The target was a YokE-like PH domain-containing protein from Bacillales.

Target sequence: MSSVKNQVKHVLYEGETIIECLSCSLVAHFCLAPHPGFFAATNKRLLFYGIPASGTTKDLVEEFAYINITSIEEKRGITGRHIHMYYNQDLYKFQQIQGMNMFDFMAAVKEKMCMFAASAKERYPVG

Starting minibinder sequence: GRENLSPAERRLDRLMRRLRKAYFDLQDYADEYVSDLDAAQEALALFEAVSADEVAAMTEEEFERSYRELVARGRRILGI

Folding the sequences together gives this model.
Amino acid sequence: MSSVKNQVKHVLYEGETIIECLSCSLVAHFCLAPHPGFFAATNKRLLFYGIPASGTTKDLVEEFAYINITSIEEKRGITGRHIHMYYNQDLYKFQQIQGMNMFDFMAAVKEKMCMFAASAKERYPVG
Amino acid sequence: GRENLSPAERRLDRLMRRLRKAYFDLQDYADEYVSDLDAAQEALALFEAVSADEVAAMTEEEFERSYRELVARGRRILGI
């Protein structure tokens, strides 16, 4: 667990820190098999760090700018707890979520989405 | 970036997105209406077994046939 978080640090930018992190799997538009990894909310971006499958797959690193997230919601159903995120018109599903910090994770992401949206408005003020 | 995809890569992206939409539609149906977890997992596993390499090697006719078969099988497992 902690050693995997240390592996994620290698892809962080200078001054970037992890605020909340979930263990989960990503279903992306280029692979239907869920890809296990860590979904991290940082002070700069939302980041998915995928663990390569045994011996053959490169690390999957997907980054998401908070300003480009249209919506992010928790969904529940028979297949478990999911996060459904619309990002630049694409739907991303994170599933097989493990851990007890889902509420804190979602709150952190939504706070950052609001913060970055407010900052963008200040750079282009009305009037 | 994905903005500089070759024609073959653009074709594969289009086909995989069609499969993913069908997969998400079945998953959404199962999550809302199905109480049999084994059935839900079985239906989704059909799609999860399809690789991008397999899709890339298909002709358009082979893909359409495989796509229809996967959807029909998934619906049958879920009782649609």

All structures and binding outcomes described here were computed, and none was measured experimentally.

The first design had aspartate in place of Lys21, a residue of the binder's first helix that made no lasting contact with the target. Predicted binding was stronger, and this became the best design so far. Asp21 also stayed clear of the target, but the binder's Asp13 gained a hydrogen bond to target His29, and its Arg20 a salt bridge to target Asp90. The reversed charge may have acted indirectly, by repositioning nearby side chains.

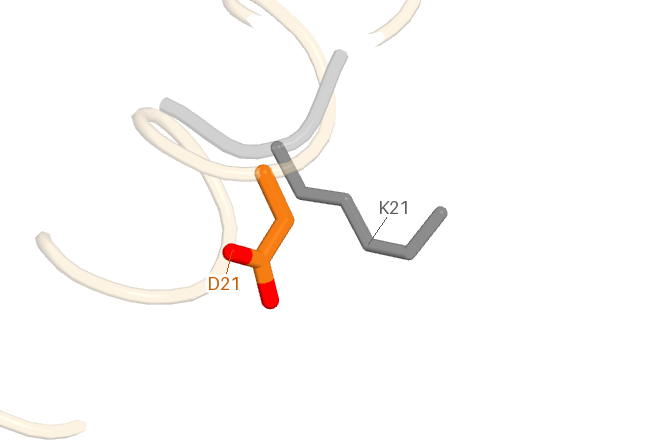
Aspartate in place of Lys21, with the old side chain gray and the new one orange; target residues, blue in the close-ups, are too distant to appear here. Only one of the repeated predictions is pictured each time, with dashes for its possible hydrogen bonds; the text counts only contacts that most of the models share.

Two loop substitutions followed: arginine in place of Glu3, which had no persistent target contact, and glycine in place of Val34, which grazed target Ile78. The pair was predicted to stabilize the complex and was carried forward, along with Asp21, in the best design so far. The contacts at both positions were unchanged, leaving the gain unexplained and attributable to neither substitution alone.

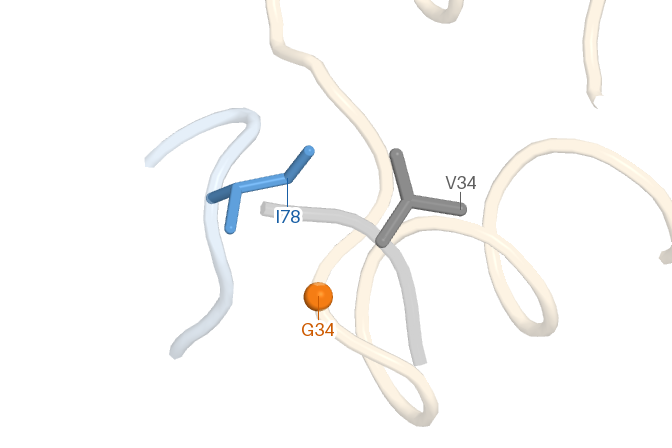
Glycine in place of Val34, beside target Ile78.

Aspartate was next put in place of Ala30, a first-helix residue in slight contact with target Ile78. The modelled interaction became much weaker. Asp30 still brushed Ile78, but binder Asp31 lost its hydrogen bonds to target Thr79, and binder Gln27 no longer rested against target His82. A charge beside a hydrophobic side chain, and next to another aspartate, probably disturbed this end of the helix.

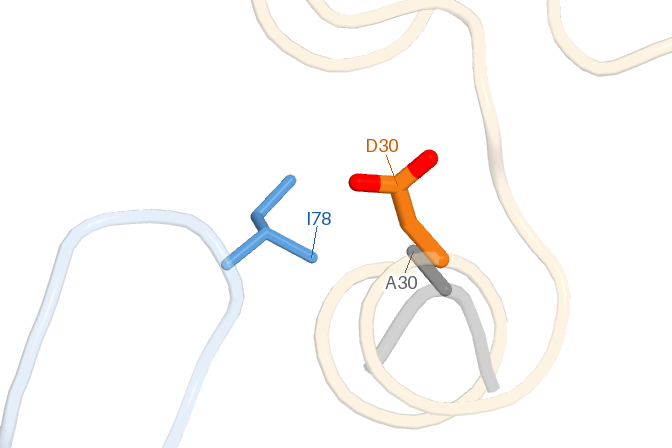
Aspartate in place of Ala30, with target Ile78.

Another design had tyrosine in place of Phe24 and arginine in place of Leu37. Phe24, in the first helix, lay against the target's strand residues Val27, Leu91 and Lys93, while Leu37, in the second, lightly touched target Ile78 and Thr79. The combination was computed to be highly unfavorable. Tyr24 kept the packing and added hydrogen bonds to the backbone of the same residues, and Arg37 grazed only Ile78. The new bonds may not have repaid the cost of burying a hydroxyl, although the arginine could also have been responsible.

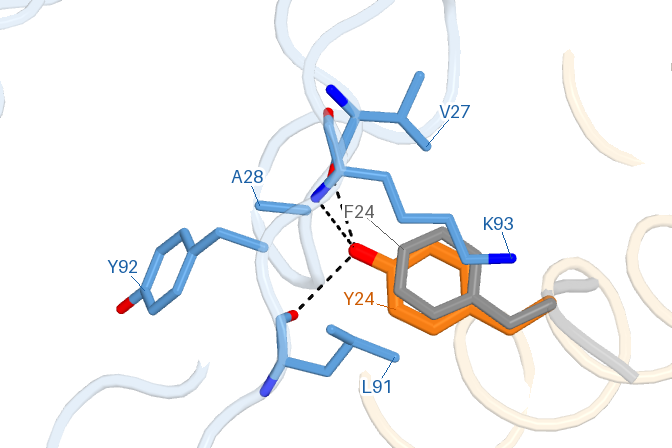
Tyrosine in place of Phe24, with target Val27, Ala28, Leu91, Tyr92 and Lys93.

Tyrosine was then tested in place of Met16, which leaned from the first helix onto the target's loop residues His29 and Leu32. Predicted binding was far weaker. Tyr16 kept those contacts and also reached target Phe30, but the salt bridge between binder Arg20 and target Asp90 disappeared. The rigid ring may have fitted the loop less well than flexible methionine, displacing Arg20 one turn away.

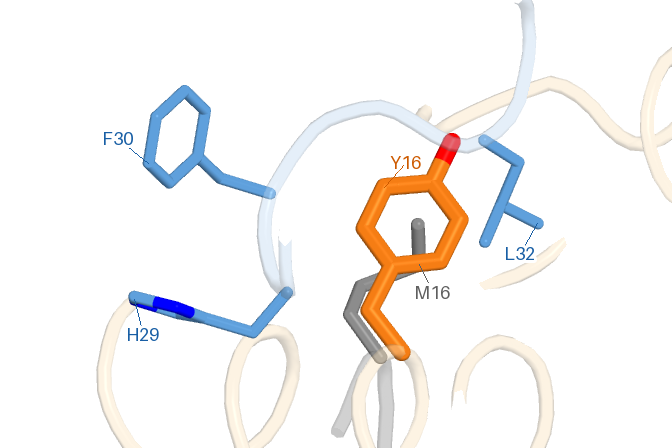
Tyrosine in place of Met16, with target His29, Phe30 and Leu32.

The next design had histidine in place of Arg17 and methionine in place of Phe24. Arg17, in the first helix, lay along target His29 and formed a salt bridge with target Asp90; Phe24 covered the patch around target Leu91. These substitutions were predicted to destabilize the complex severely, and the binder could not be placed reliably. Histidine is short and mostly uncharged, and methionine lacks a flat ring, so either could have undermined the fit.

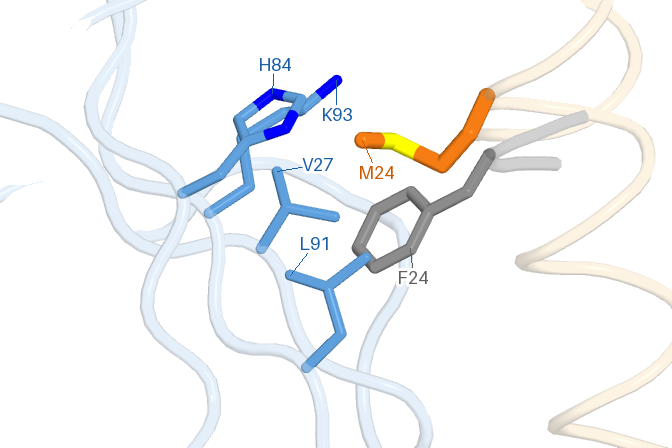
Methionine in place of Phe24, with target Val27, His84, Leu91 and Lys93.

Glutamine in place of Met16 again altered the contact with target His29 and Leu32. The modelled interaction became weaker, though less markedly than with tyrosine. Gln16 retained His29 but lost Leu32, probably because a polar amide is a poor partner for leucine. Together, the two variants suggested that this position suited a side chain both flexible and nonpolar.

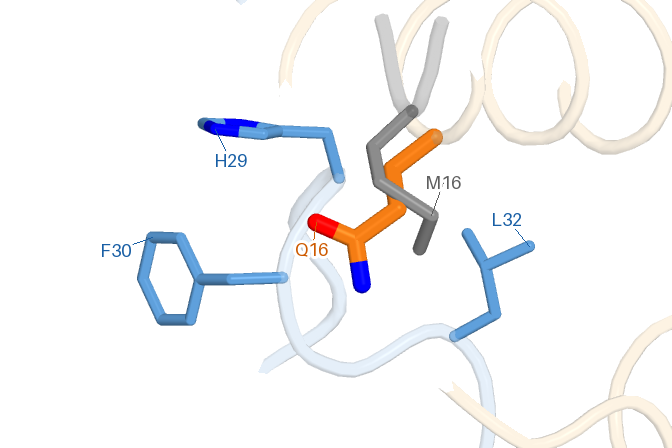
Glutamine in place of Met16, with target His29, Phe30 and Leu32.

Serine in place of Arg17, the partner of target His29 and Asp90, was combined with isoleucine in place of Asp36, a loop residue that skimmed target Ile78. Predicted binding fell sharply. Ser17 hardly reached His29 and made no salt bridge, while Ile36 remained marginal to the interface. The loss of arginine's reach and charge was the likelier cause, though it was not isolated.

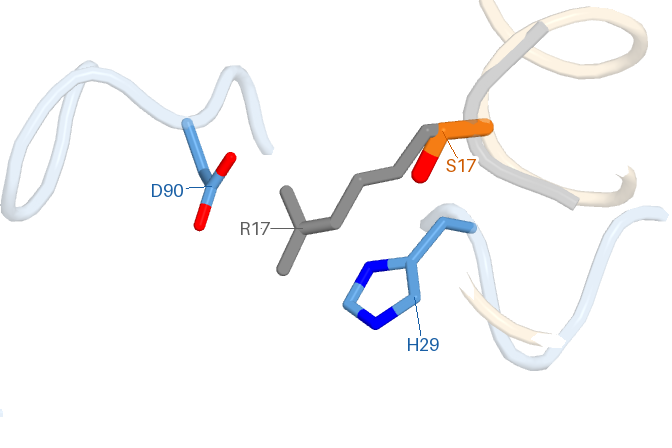
Serine in place of Arg17, with target His29 and Asp90.

A further design had arginine in place of both Asp36 and Phe47. The former lightly contacted target Ile78, and the latter, in the second helix, target Leu32. This was computed to be very unfavorable, and no dependable binding arrangement emerged. Such faint contacts did not explain the result, although charges near hydrophobic target residues, or poorer packing within the binder, may have contributed.

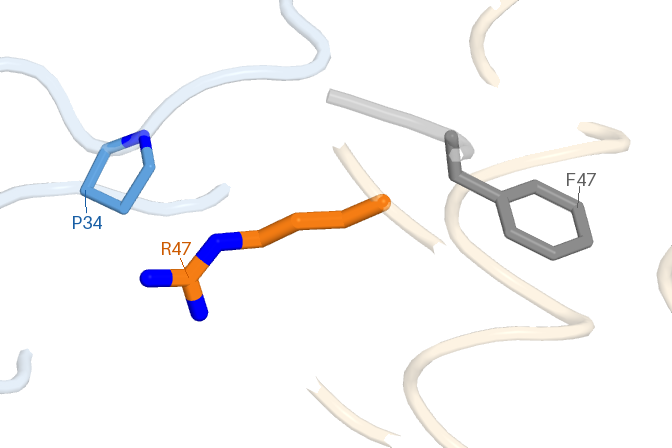
Arginine in place of Phe47, with target Pro34.

Leucine in place of Gln27 was paired with glutamate in place of Asp31, both in the first helix. Gln27 rested on target His82 and hydrogen-bonded to target Lys93 and Gln95. Asp31 sat against target Gly77 and Thr79, hydrogen-bonding to the backbone of Ile78 and Thr79 and to the Thr79 side chain. The pair was predicted to weaken binding greatly, and the binder's position became uncertain. Leucine cannot make glutamine's hydrogen bonds, and glutamate may have been too long for the target loop.

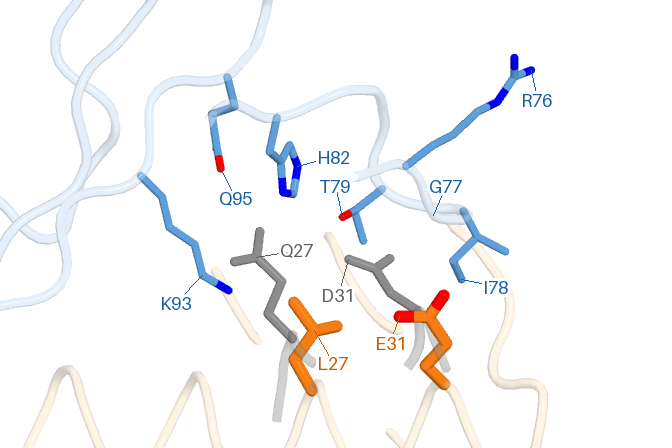
Glutamate in place of Asp31 and leucine in place of Gln27, laid onto the earlier design's pose, with target Arg76 to Thr79, His82, Lys93 and Gln95.

Valine in place of Phe24 changed only the residue covering target Val27, Leu91 and Lys93. The modelled interaction was much weaker. Val24 no longer reached Val27, and binder Asp13 lost its hydrogen bond to target His29. New contacts from binder Arg20 to target Leu91, and from binder Gln27 to target Thr79, did not compensate. The small side chain probably underfilled the site and let the helix shift, consistent with a preference for phenylalanine's large, wholly nonpolar ring.

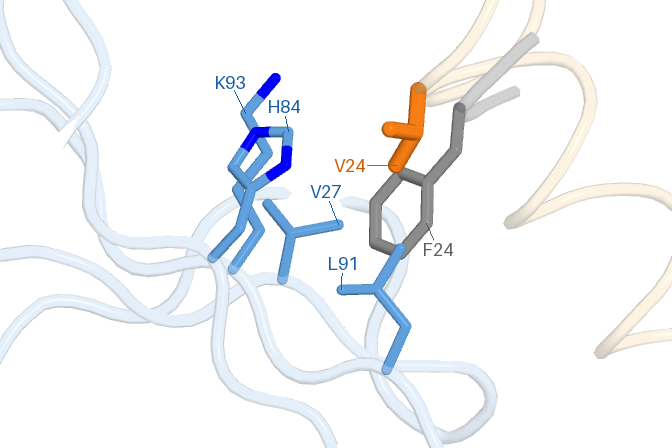
Valine in place of Phe24, with target Val27, His84, Leu91 and Lys93.

Leucine in place of Gln27 was also combined with alanine in place of Asp28. Both original residues engaged target Lys93, Gln27 through a hydrogen bond and Asp28 through a salt bridge. The design was predicted to destabilize the complex strongly and yielded no trustworthy pose. Neither new side chain could bond with the lysine's charged tip, which plausibly accounted for the loss.

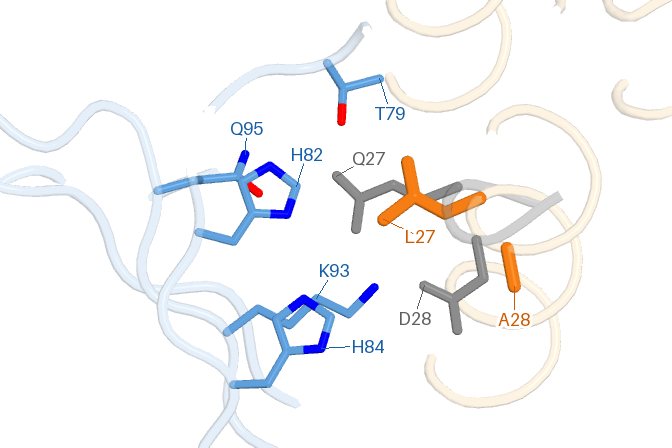
Leucine in place of Gln27 and alanine in place of Asp28, laid onto the earlier design's pose, with target Thr79, His82, His84, Lys93 and Gln95.

The following design had asparagine in place of Asp13, which hydrogen-bonded to target His29, and tryptophan in place of Leu37, which brushed target Ile78 and Thr79. Predicted binding was far weaker. Asn13 touched His29 without the hydrogen bond, and Trp37 settled against Thr79 while binder Asp31 lost its packing there. A poorer hydrogen-bond acceptor, crowding by the large ring, or both could have been responsible.

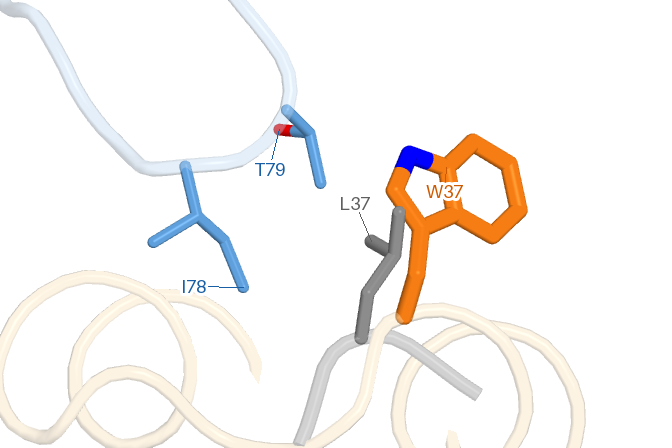
Tryptophan in place of Leu37, with target Ile78 and Thr79.

Tryptophan was then put in place of Ser35, a loop residue that just reached target Ile78. Predicted binding was essentially unchanged, and the substitution was not retained. Trp35 likewise only grazed Ile78, although binder Leu37 now packed against target Thr79. The position was probably exposed enough to accept bulk without benefiting from it.

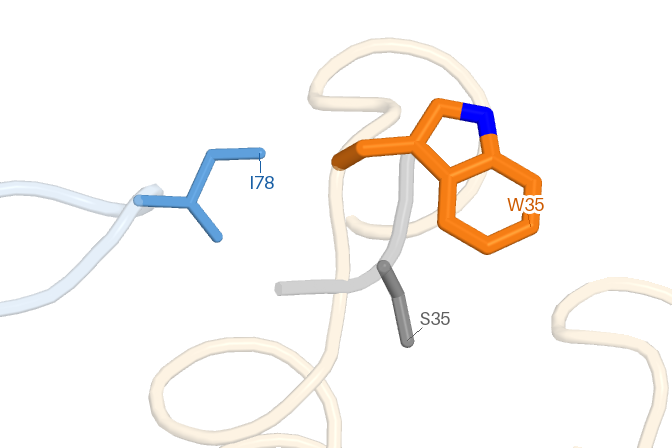
Tryptophan in place of Ser35, with target Ile78.

Another design had leucine in place of both Gln27, which bonded to target Lys93 and Gln95, and Asp31, which bonded to the target loop at Ile78 and Thr79. It was computed to be highly unfavorable, with no reliable placement of the binder. Nonpolar side chains presumably left those polar target groups without partners.

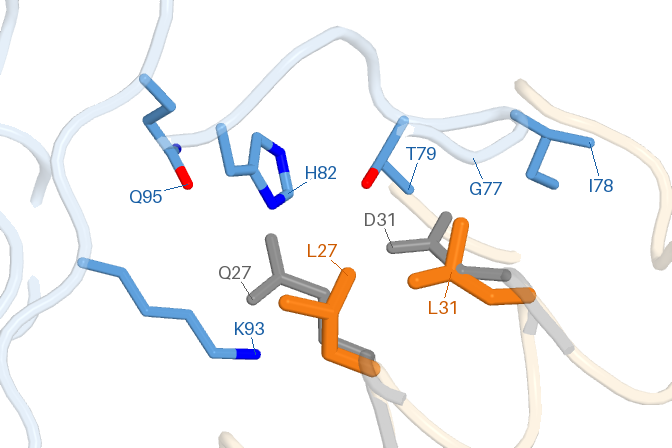
Leucine in place of Asp31 and Gln27, laid onto the earlier design's pose, with target Gly77 to Thr79, His82, Lys93 and Gln95.

Proline was tested in place of Asp28, the first-helix residue that formed a salt bridge with target Lys93. The modelled interaction weakened greatly, and the binding geometry was left uncertain. Proline both removes the charge and interrupts helical hydrogen bonding, so the result could reflect a distorted helix as much as a lost salt bridge.

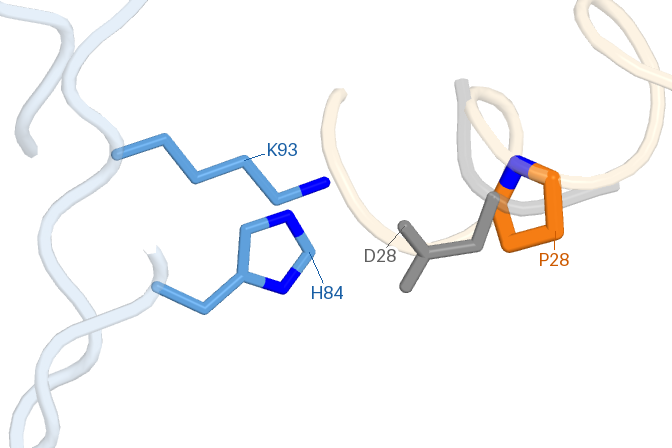
Proline in place of Asp28, laid onto the earlier design's pose, with target His84 and Lys93.

Isoleucine in place of Arg17 was combined with alanine in place of Arg20. Both arginines lay against target His29 and formed salt bridges with target Asp90, and Arg20 also contacted target Ala28 and Leu32. The pair was predicted to weaken binding substantially. Ile17 and Ala20 retained only His29. The arginines had probably served a dual role, covering the loop with their long stems while their charged ends met Asp90.

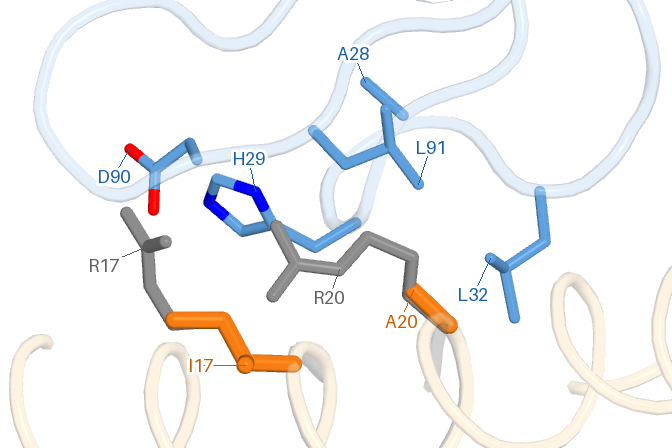
Alanine in place of Arg20 and isoleucine in place of Arg17, with target Ala28, His29, Leu32, Asp90 and Leu91.

Phenylalanine in place of Tyr23, a first-helix residue resting on target Val27, was paired with leucine in place of Gln27, the partner of target His82, Lys93 and Gln95. Predicted binding was much weaker, and no well-defined complex was obtained. Every design containing Leu27 behaved this way, which implicated the missing amide, although that substitution was never tested alone.

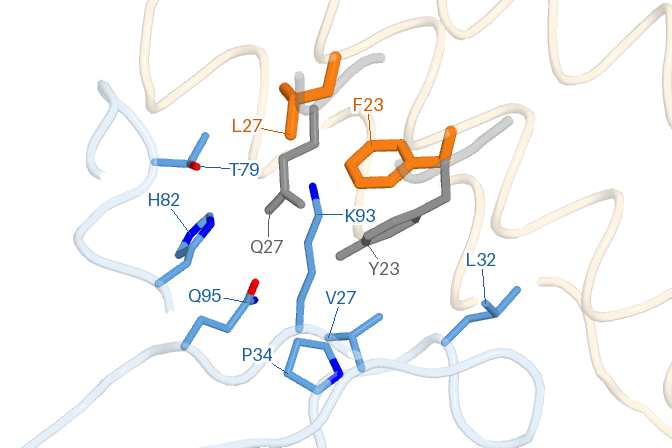
Leucine in place of Gln27 and phenylalanine in place of Tyr23, laid onto the earlier design's pose, with target Val27, Leu32, Pro34, Thr79, His82, Lys93 and Gln95.

The best design overall was the second, with arginine in place of Glu3, aspartate in place of Lys21 and glycine in place of Val34. Its interface was modelled with confidence, and its predicted binding was far stronger than that of the starting design.

Final minibinder sequence: GRRNLSPAERRLDRLMRRLRDAYFDLQDYADEYGSDLDAAQEALALFEAVSADEVAAMTEEEFERSYRELVARGRRILGI

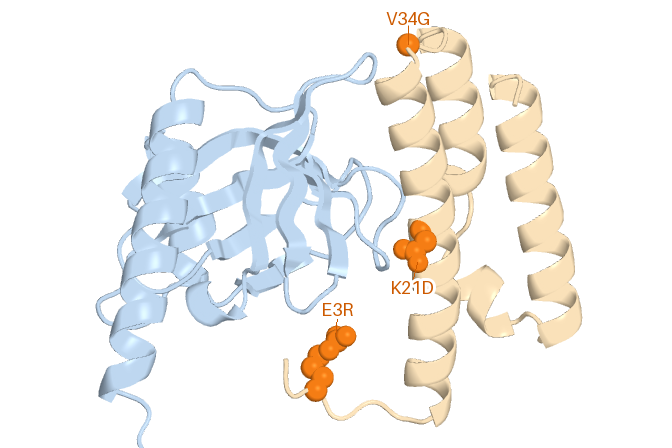
The final complex, with the target pale blue, the binder pale orange and the side chains that differ from the start as orange spheres.

The predictions favored a binder that met this target mainly through one helix. At one end, target His29, Leu32 and Asp90 were best served by a carboxylate at binder position 13, a flexible nonpolar side chain at 16, and arginines at 17 and 20. In the middle, Tyr23 and Phe24 supplied aromatic cover for target Val27, with Phe24 extending over Leu91 and Lys93. Farther along, the favored side chains were polar: glutamine at 27 for target Lys93 and Gln95, aspartate at 28 for Lys93, and aspartate at 31 for the loop at Ile78 and Thr79. Glu48, in the binder's second helix, lay against target Ala33 and Pro34 but was not varied.

The predictions disfavored a small side chain at binder position 24, tyrosine or glutamine at 16, aspartate at 30 and proline at 28. They also disfavored hydrophobic replacements for the bonding polar residues, although that evidence came from paired substitutions. Added contacts did not by themselves strengthen predicted binding, and the gains came from positions at or beyond the edge of the interface, with the central contacts left intact.